Q: The target is the endoribonuclease YoeB: MEYRIFISKKVKKDLELIKSLPNLKKNVDNLLKLISKNPFQTPPTYEKFVGNYKGMYSRRINRQHRLVYKVEEESKAVIIVSMWNHYEF

The starting nanobody, numbered sequentially along its chain, is: QVQLVESGGGLVQAGGSLRLSCAASGRTDGLILMGWFRQAPGKERESVAAIEILSGFTHYADSVKGRFTISRDNSKNTVYLQMNSLKPEDTAVYYCAAKALGPSDPSTTYVYWGQGTQVTVSS

Here is the predicted structure of the unmutated complex.
Amino acid sequence: MEYRIFISKKVKKDLELIKSLPNLKKNVDNLLKLISKNPFQTPPTYEKFVGNYKGMYSRRINRQHRLVYKVEEESKAVIIVSMWNHYEF
Amino acid sequence: QVQLVESGGGLVQAGGSLRLSCAASGRTDGLILMGWFRQAPGKERESVAAIEILSGFTHYADSVKGRFTISRDNSKNTVYLQMNSLKPEDTAVYYCAAKALGPSDPSTTYVYWGQGTQVTVSS
Repeated sequence: MEYRIFISKKVKKDLELIKSLPNLKKNVDNLLKLISKNPFQTPPTYEKFVGNYKGMYSRRINRQHRLVYKVEEESKAVIIVSMWNHYEF
Repeated sequence: QVQLVESGGGLVQAGGSLRLSCAASGRTDGLILMGWFRQAPGKERESVAAIEILSGFTHYADSVKGRFTISRDNSKNTVYLQMNSLKPEDTAVYYCAAKALGPSDPSTTYVYWGQGTQVTVSS
């Protein structure tokens, strides 16, 4: 059974921006498909948050960008929390 | 909140080495990125090096590649900057910075800064 993907307002804006960046869009679409089937699929690897952020995960989109998501196992849902450039403060 | 304390700065002759440390405390479970910036007198603050807390992936400014190495100690939330082959142009105040997820809204992030540590490289 697949997980349902929910996208935050902030990420919806990011997704509109990447439409003009085909390689980035392709990578994000592939990750969303993978996460929908199994948010814990390895390979590819993912990183796991701890403590107050338990249930959140990070996957590489490309060299510069990460996709952060939260898994709501009880409802079989994944919330896409953010995309960001890991080199920027 | 996250507090950052730098240490390890000082005076060194050109060609020498220094190791800077930055210890993070407080709400550290949301840390995603830590790094070093520097600011020389009369110049804008510039990025030096950064490390992703979860993955360990590193990034360096071109001016320090091959001479500086950033690393982390996950058990203590401490990052290090090993500075080798130091030059007078490396003289600056070095600032530790950290980026963390928002405590109430993890779709936001916050940036925290240390107070800085002076590095002086004499010729």

A: All structures and binding changes here are computed predictions, not laboratory measurements.

Q: In terms of binding, is E52L in the nanobody's CDR2 an improvement or a regression over the starting design?

A: A large predicted regression. E52 forms a salt bridge with the target's R66, whereas leucine only grazes that arginine. The likely cost is the lost charge pairing, which a hydrocarbon side chain cannot replace. The starting design remains the template, the best design so far and the one each variant is built on.

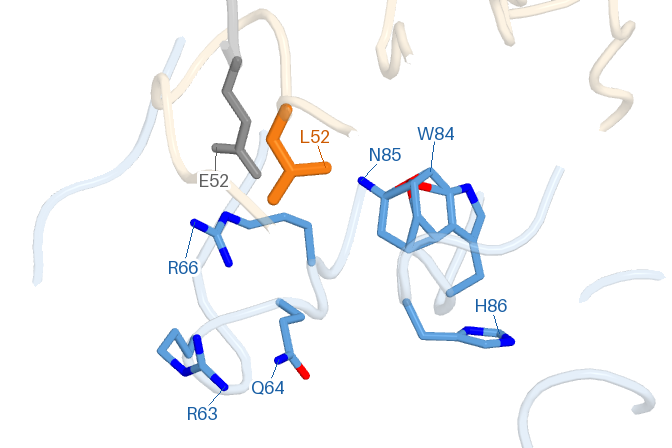
E52L is shown with the old side chain gray, the new one orange and target residues, including R66, W84 and H86, blue. The close-ups each come from a single predicted structure, whose polar contacts are dashed; only those that persist from model to model count as bonds in the text.

Q: Does A98M in CDR3 leave binding unchanged?

A: No, predicted binding falls sharply. Alanine and methionine both make only marginal contact with the target's F89, so the contacts do not explain the drop. The longer side chain may be hard to accommodate at the base of the loop.

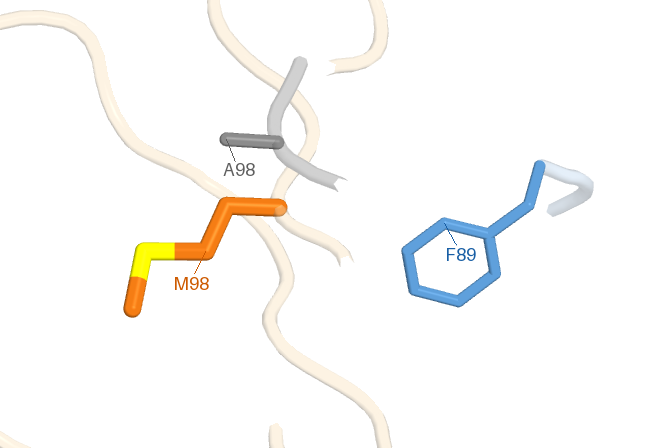
A98M is shown with target residue F89.

Q: Does R27V in CDR1 leave binding intact?

A: No, it impairs modelled binding. The long arginine rests against the target's N52, while valine makes no consistent contact with YoeB. It is probably too short to reach across.

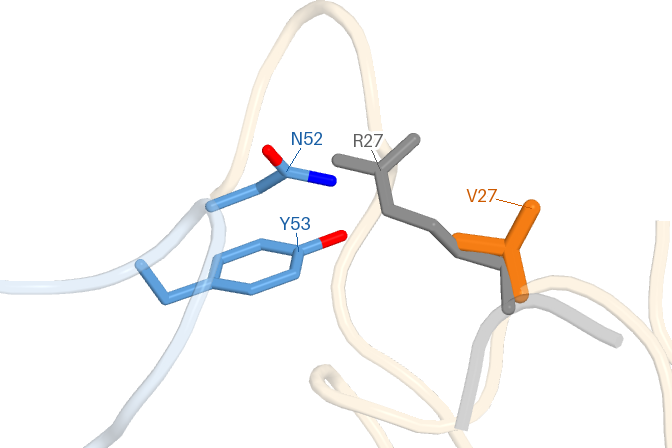
R27V is shown with target residues N52 and Y53.

Q: Is S55A/F57I/L101F, spanning CDR2 and CDR3, an improvement or a regression over the template?

A: A large regression in the prediction. Residue 55 still meets the target's E47, but residue 57 trades its contact with target Y87 for a faint brush with R60 and R66. Phenylalanine at 101 keeps the target's F49 and Y53 and reaches V68, yet the backbone hydrogen bond to Y53 disappears. The binder's I32 also loses target F49. The larger ring may displace the loop, though no single substitution can be blamed.

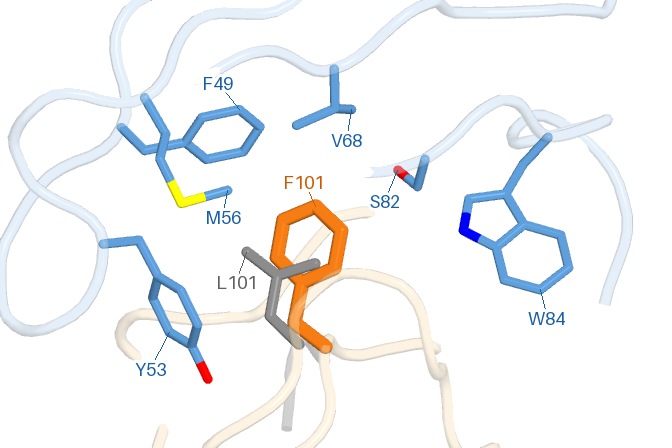
L101F is shown with target residues including F49, Y53 and V68.

Q: Is binding unchanged by L101V alone?

A: No, it is predicted to go down. Valine keeps the backbone hydrogen bond and the packing with the target's Y53, and picks up W84, but loses F49. This suggests that leucine's length and shape matter against these aromatic rings, beyond simply being hydrophobic.

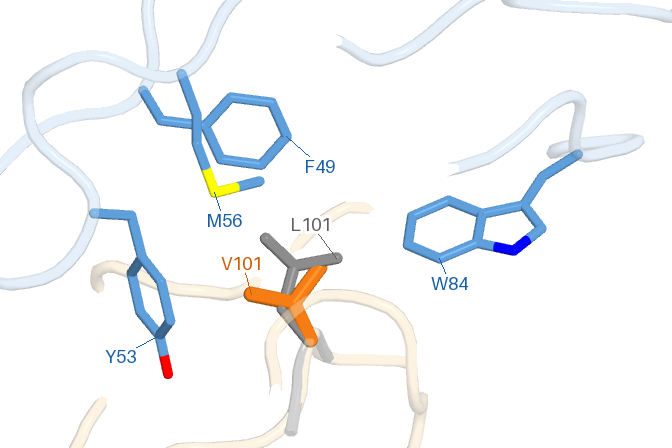
L101V is shown with target residues F49, Y53, M56 and W84.

Q: Does A97L/G102Y/S107E, all in CDR3, leave binding intact?

A: No, it severely impairs predicted binding. In the template, A97 lies against target F89, the G102 backbone hydrogen-bonds to target Y53, and S107 meets target V81. The variant cannot be placed reliably on YoeB, so there are no new contacts to interpret. Enlarging three small interface residues together may crowd the surface.

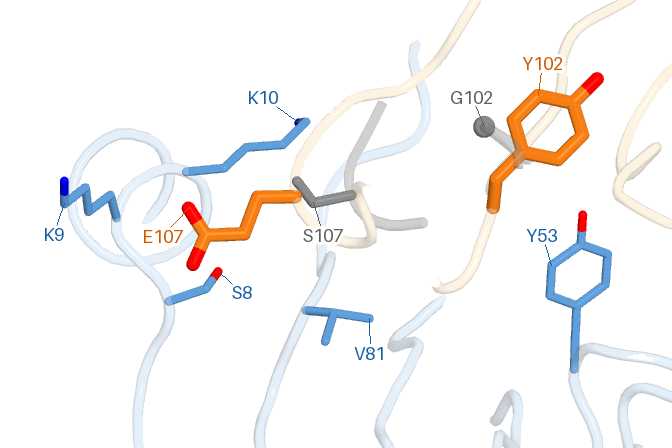
S107E and G102Y are shown with target residues including K10, Y53 and V81.

Q: Is L33M/G35V/A50F, in CDR1 and CDR2, a step forward or back for binding?

A: A predicted step forward, and this variant becomes the template. Where L33 touched the target's Y87 and F89, methionine meets W84, H86 and F89. Valine at 35 turns a marginal contact with target F89 into real packing, and phenylalanine at 50 reaches target H86 and Y87, where alanine only skimmed F89.

The binder's E52 and K99 also gain contact with target W84, and E52 settles against R66, although binder H59 loses target Y87. Fuller nonpolar packing around YoeB's ring-rich C-terminal stretch plausibly explains the gain, but this variant cannot divide the credit.

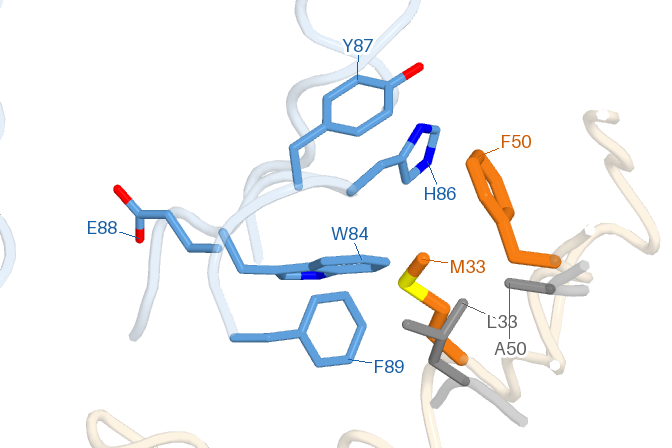
L33M and A50F are shown with target residues including W84, H86, Y87 and F89.

Q: Does L101K leave the new template's binding unchanged?

A: No, computed binding drops steeply. Leucine sits against the target's F49 and Y53, with a backbone hydrogen bond to the latter, while lysine yields no dependable arrangement of the complex. Burying a charge against this aromatic patch is probably costly.

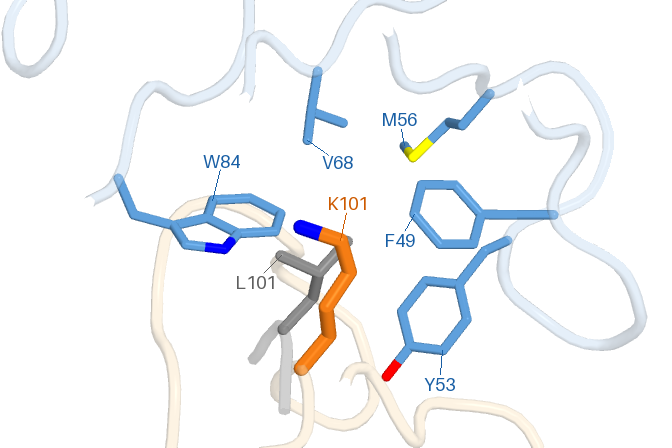
L101K is shown with target residues including F49, Y53 and W84.

Q: Does binding stay intact with F57G in CDR2?

A: No, it is expected to weaken. In this template, F57 lies against the target's R63 and H86. Glycine keeps neither contact, and the binder's E52 also loses its packing against target R66 and W84. The ring may therefore both supply surface and help position a neighbour.

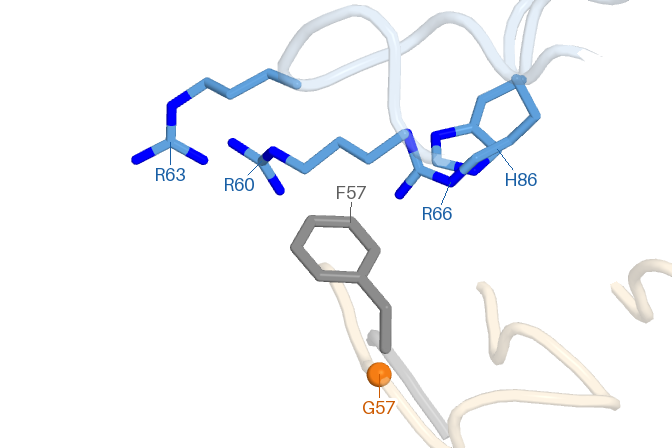
F57G is shown with target residues R60, R63, R66 and H86.

Q: Is I32V/M33F/L54F, in CDR1 and CDR2, an improvement or a regression?

A: A large predicted regression. Each position keeps its target partners: F49 and W84 for residue 32, W84, H86 and F89 for residue 33, and E47 and F49 for residue 54. Elsewhere, the binder's E52 gains a salt bridge to target R60, but E52 and K99 both lose target W84, and K99 loses its hydrogen bond to the backbone of target N85. The two new rings may disturb the surrounding fit, though their effects are not isolated.

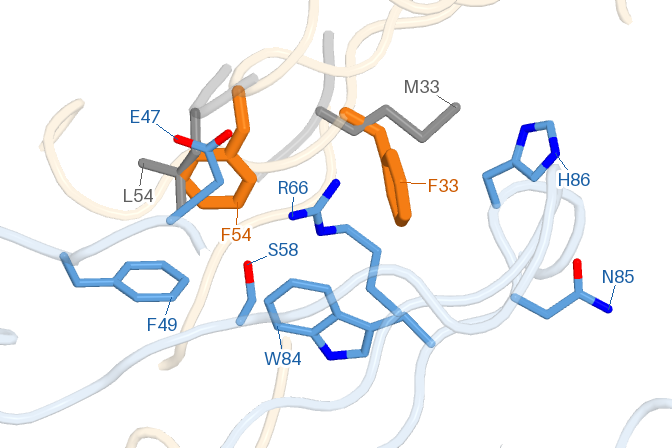
M33F and L54F are shown with target residues including E47, F49, W84 and H86.

Q: Does I32L/F50A/F57I leave binding unchanged?

A: Yes, about unchanged in the prediction. Leucine at 32 keeps the target's F49 and W84. Alanine at 50 gives up target H86 and Y87, and isoleucine at 57 exchanges target R63 and H86 for a slight touch on R66. Binder E52 loses packing against target R66 and W84, while binder R27 and H59 gain target N52 and H86, respectively. Gains and losses may be cancelling, and the template stays as it is.

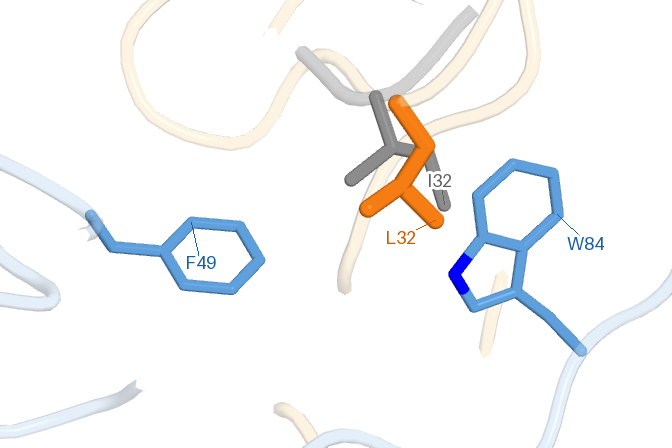
I32L, one of the three substitutions, is shown with target residues F49 and W84.

Q: Does I32L on its own leave binding intact?

A: Yes, and it improves predicted binding, so it joins the template. Both isomers contact the target's F49 and W84, and the only added contact is between binder R27 and target N52. Leucine branches farther from the backbone, which may fit the two rings better. The result also suggests that F50A/F57I offset this benefit in the previous variant.

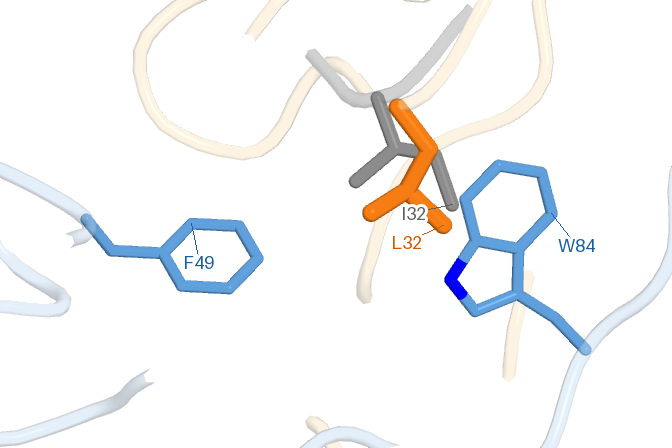
I32L alone is shown with target residues F49 and W84.

Q: For binding, is L32Y an improvement or a regression over that template?

A: A large modelled regression. Tyrosine keeps the target's W84 but loses F49. The binder's M33 and E52 also come away from target W84, and its F57 from target H86. A bulky ring with a polar tip seems to fit poorly here and to unsettle nearby contacts.

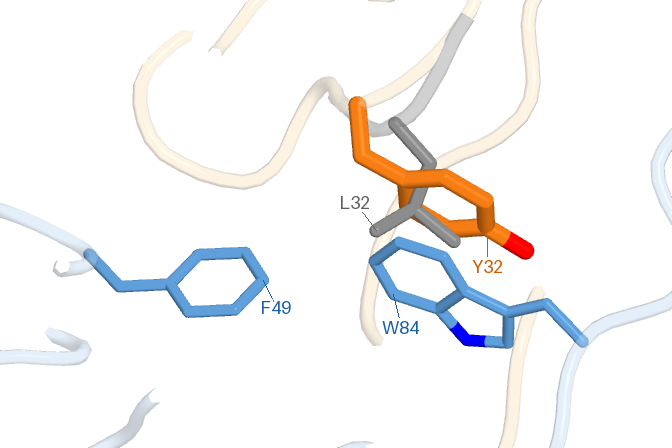
L32Y is shown with target residues F49 and W84.

Q: Does P103H in CDR3 leave binding where it was?

A: Yes, predicted binding is about the same. Proline only skims the target's Y53, and histidine is similarly loose against N52 and Y53. Binder R27 loses target N52 without evident cost. Position 103 appears peripheral, and the template keeps proline.

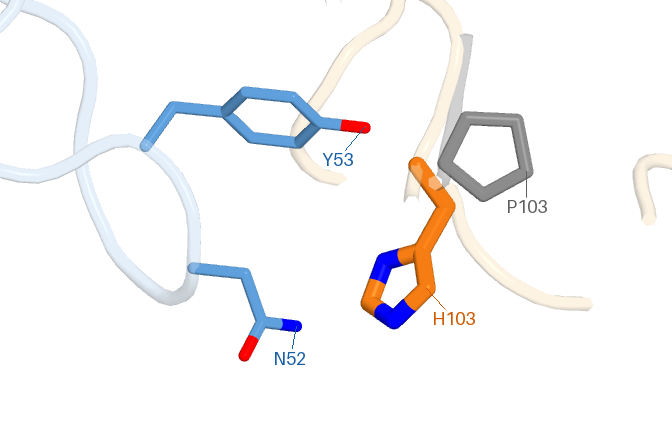
P103H is shown with target residues N52 and Y53.

Q: Does G102Y/S107I/V111M, in the same loop, leave binding intact?

A: No, it impairs computed binding. Tyrosine at 102 loses glycine's backbone hydrogen bond to the target's Y53 and hardly meets that residue. Isoleucine at 107 adds target Y53 and M56 to its V81 contact, and residue 111 stays on target F89. Binder F50 and H59 gain target Y87, but binder R27, E52 and A97 lose their packing against N52, H86 and F89, respectively. Losing glycine's flexibility and hydrogen bond is a plausible cause, though not an isolated one.

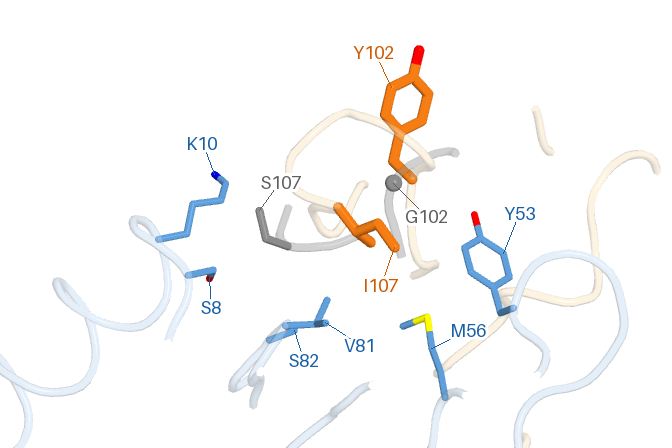
S107I and G102Y are shown with target residues including Y53, M56 and V81.

Q: Is M33L, which restores the starting CDR1 residue, an improvement or a regression?

A: Neither; it is predicted to perform on par, and methionine stays. Leucine meets the same target residues, W84, H86 and F89. Binder F50 gains target Y87 and binder S107 gains target K10, while E52 loses packing against target H86. Since either side chain serves here, the earlier gain from L33M/G35V/A50F probably owes more to G35V, A50F or both.

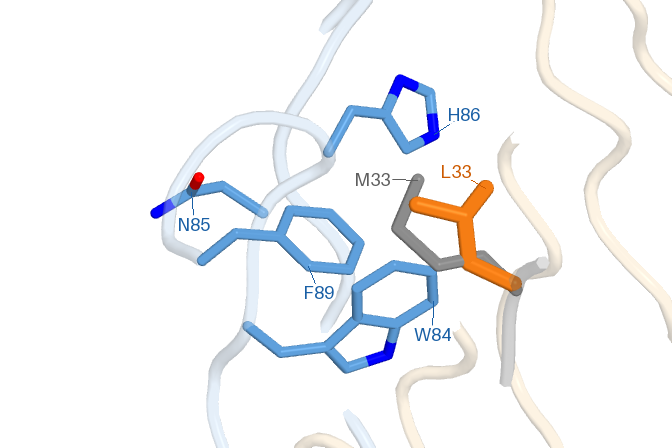
M33L is shown with target residues W84, N85, H86 and F89.

Q: Does F50A/F57I/G102R, across CDR2 and CDR3, leave binding unchanged?

A: No, predicted binding goes far down. Residues 50 and 57 both lose the target's H86, and 57 also loses R63, only brushing R66. Arginine at 102 forfeits the backbone hydrogen bond to target Y53. Binder R27 and E52 lose target N52 and W84, respectively. F50A/F57I already looked costly, and replacing G102 may add to the damage.

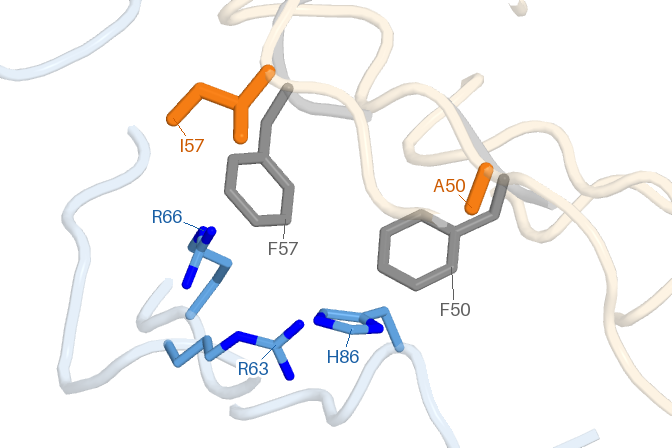
F57I and F50A are shown with target residues R63, R66 and H86.

Q: Does S55N in CDR2 leave binding intact?

A: Yes, it is essentially untouched in the prediction. Serine and asparagine, both small and polar, each rest against the target's E47. Binder S107 gains target K10 and binder E52 loses packing against target H86, with no clear net effect. The template keeps serine.

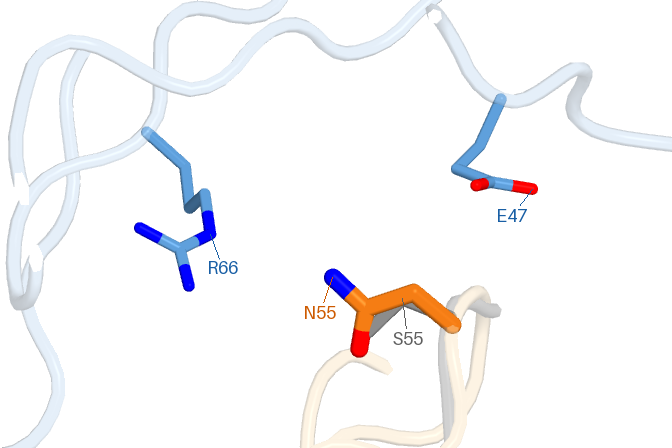
S55N is shown with target residues E47 and R66.

Q: Which design comes out best overall?

A: The one carrying I32L/L33M/G35V/A50F. It is predicted to bind far better than the starting nanobody, with a confidently modelled interface. Its sequence is: QVQLVESGGGLVQAGGSLRLSCAASGRTDGLLMMVWFRQAPGKERESVAFIEILSGFTHYADSVKGRFTISRDNSKNTVYLQMNSLKPEDTAVYYCAAKALGPSDPSTTYVYWGQGTQVTVSS

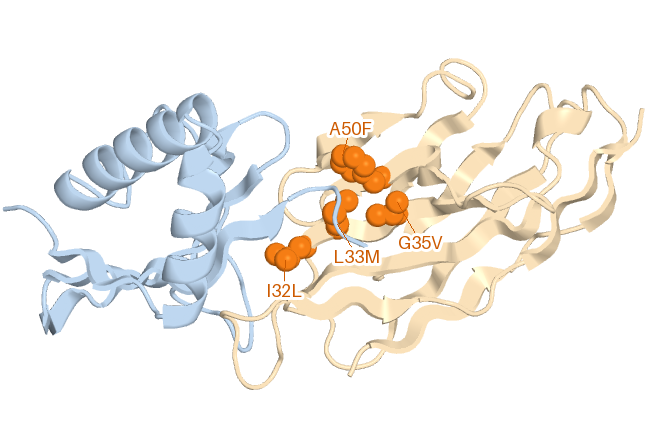
The whole final complex is shown with the target pale blue, the binder pale orange and the side chains that differ from the start as orange spheres.

Q: What does YoeB want from a binder?

A: The predictions favor well-fitted nonpolar side chains against its aromatic residues. Leucine is the best of those tried at binder position 32, against target F49 and W84, and at 101, against target F49 and Y53. Around the target's W84, H86 and F89, they favor methionine or leucine at 33, the combination of valine at 35 and phenylalanine at 50, and phenylalanine at 57.

They also favor keeping the polar partners: glutamate at 52 for the salt bridge to target R66, and arginine at 27 to reach target N52. Glycine at 102, with its backbone hydrogen bond to target Y53, looks worth keeping, although it is only ever replaced alongside other residues. Positions 55 and 103 tolerate asparagine and histidine, respectively.

The predictions argue against leucine at 52, lysine or valine at 101, tyrosine at 32, methionine at 98 and stripping the CDR2 rings. Extra bulk appears to help only where there is room for it, as around the target's C-terminal tail near binder positions 35 and 50.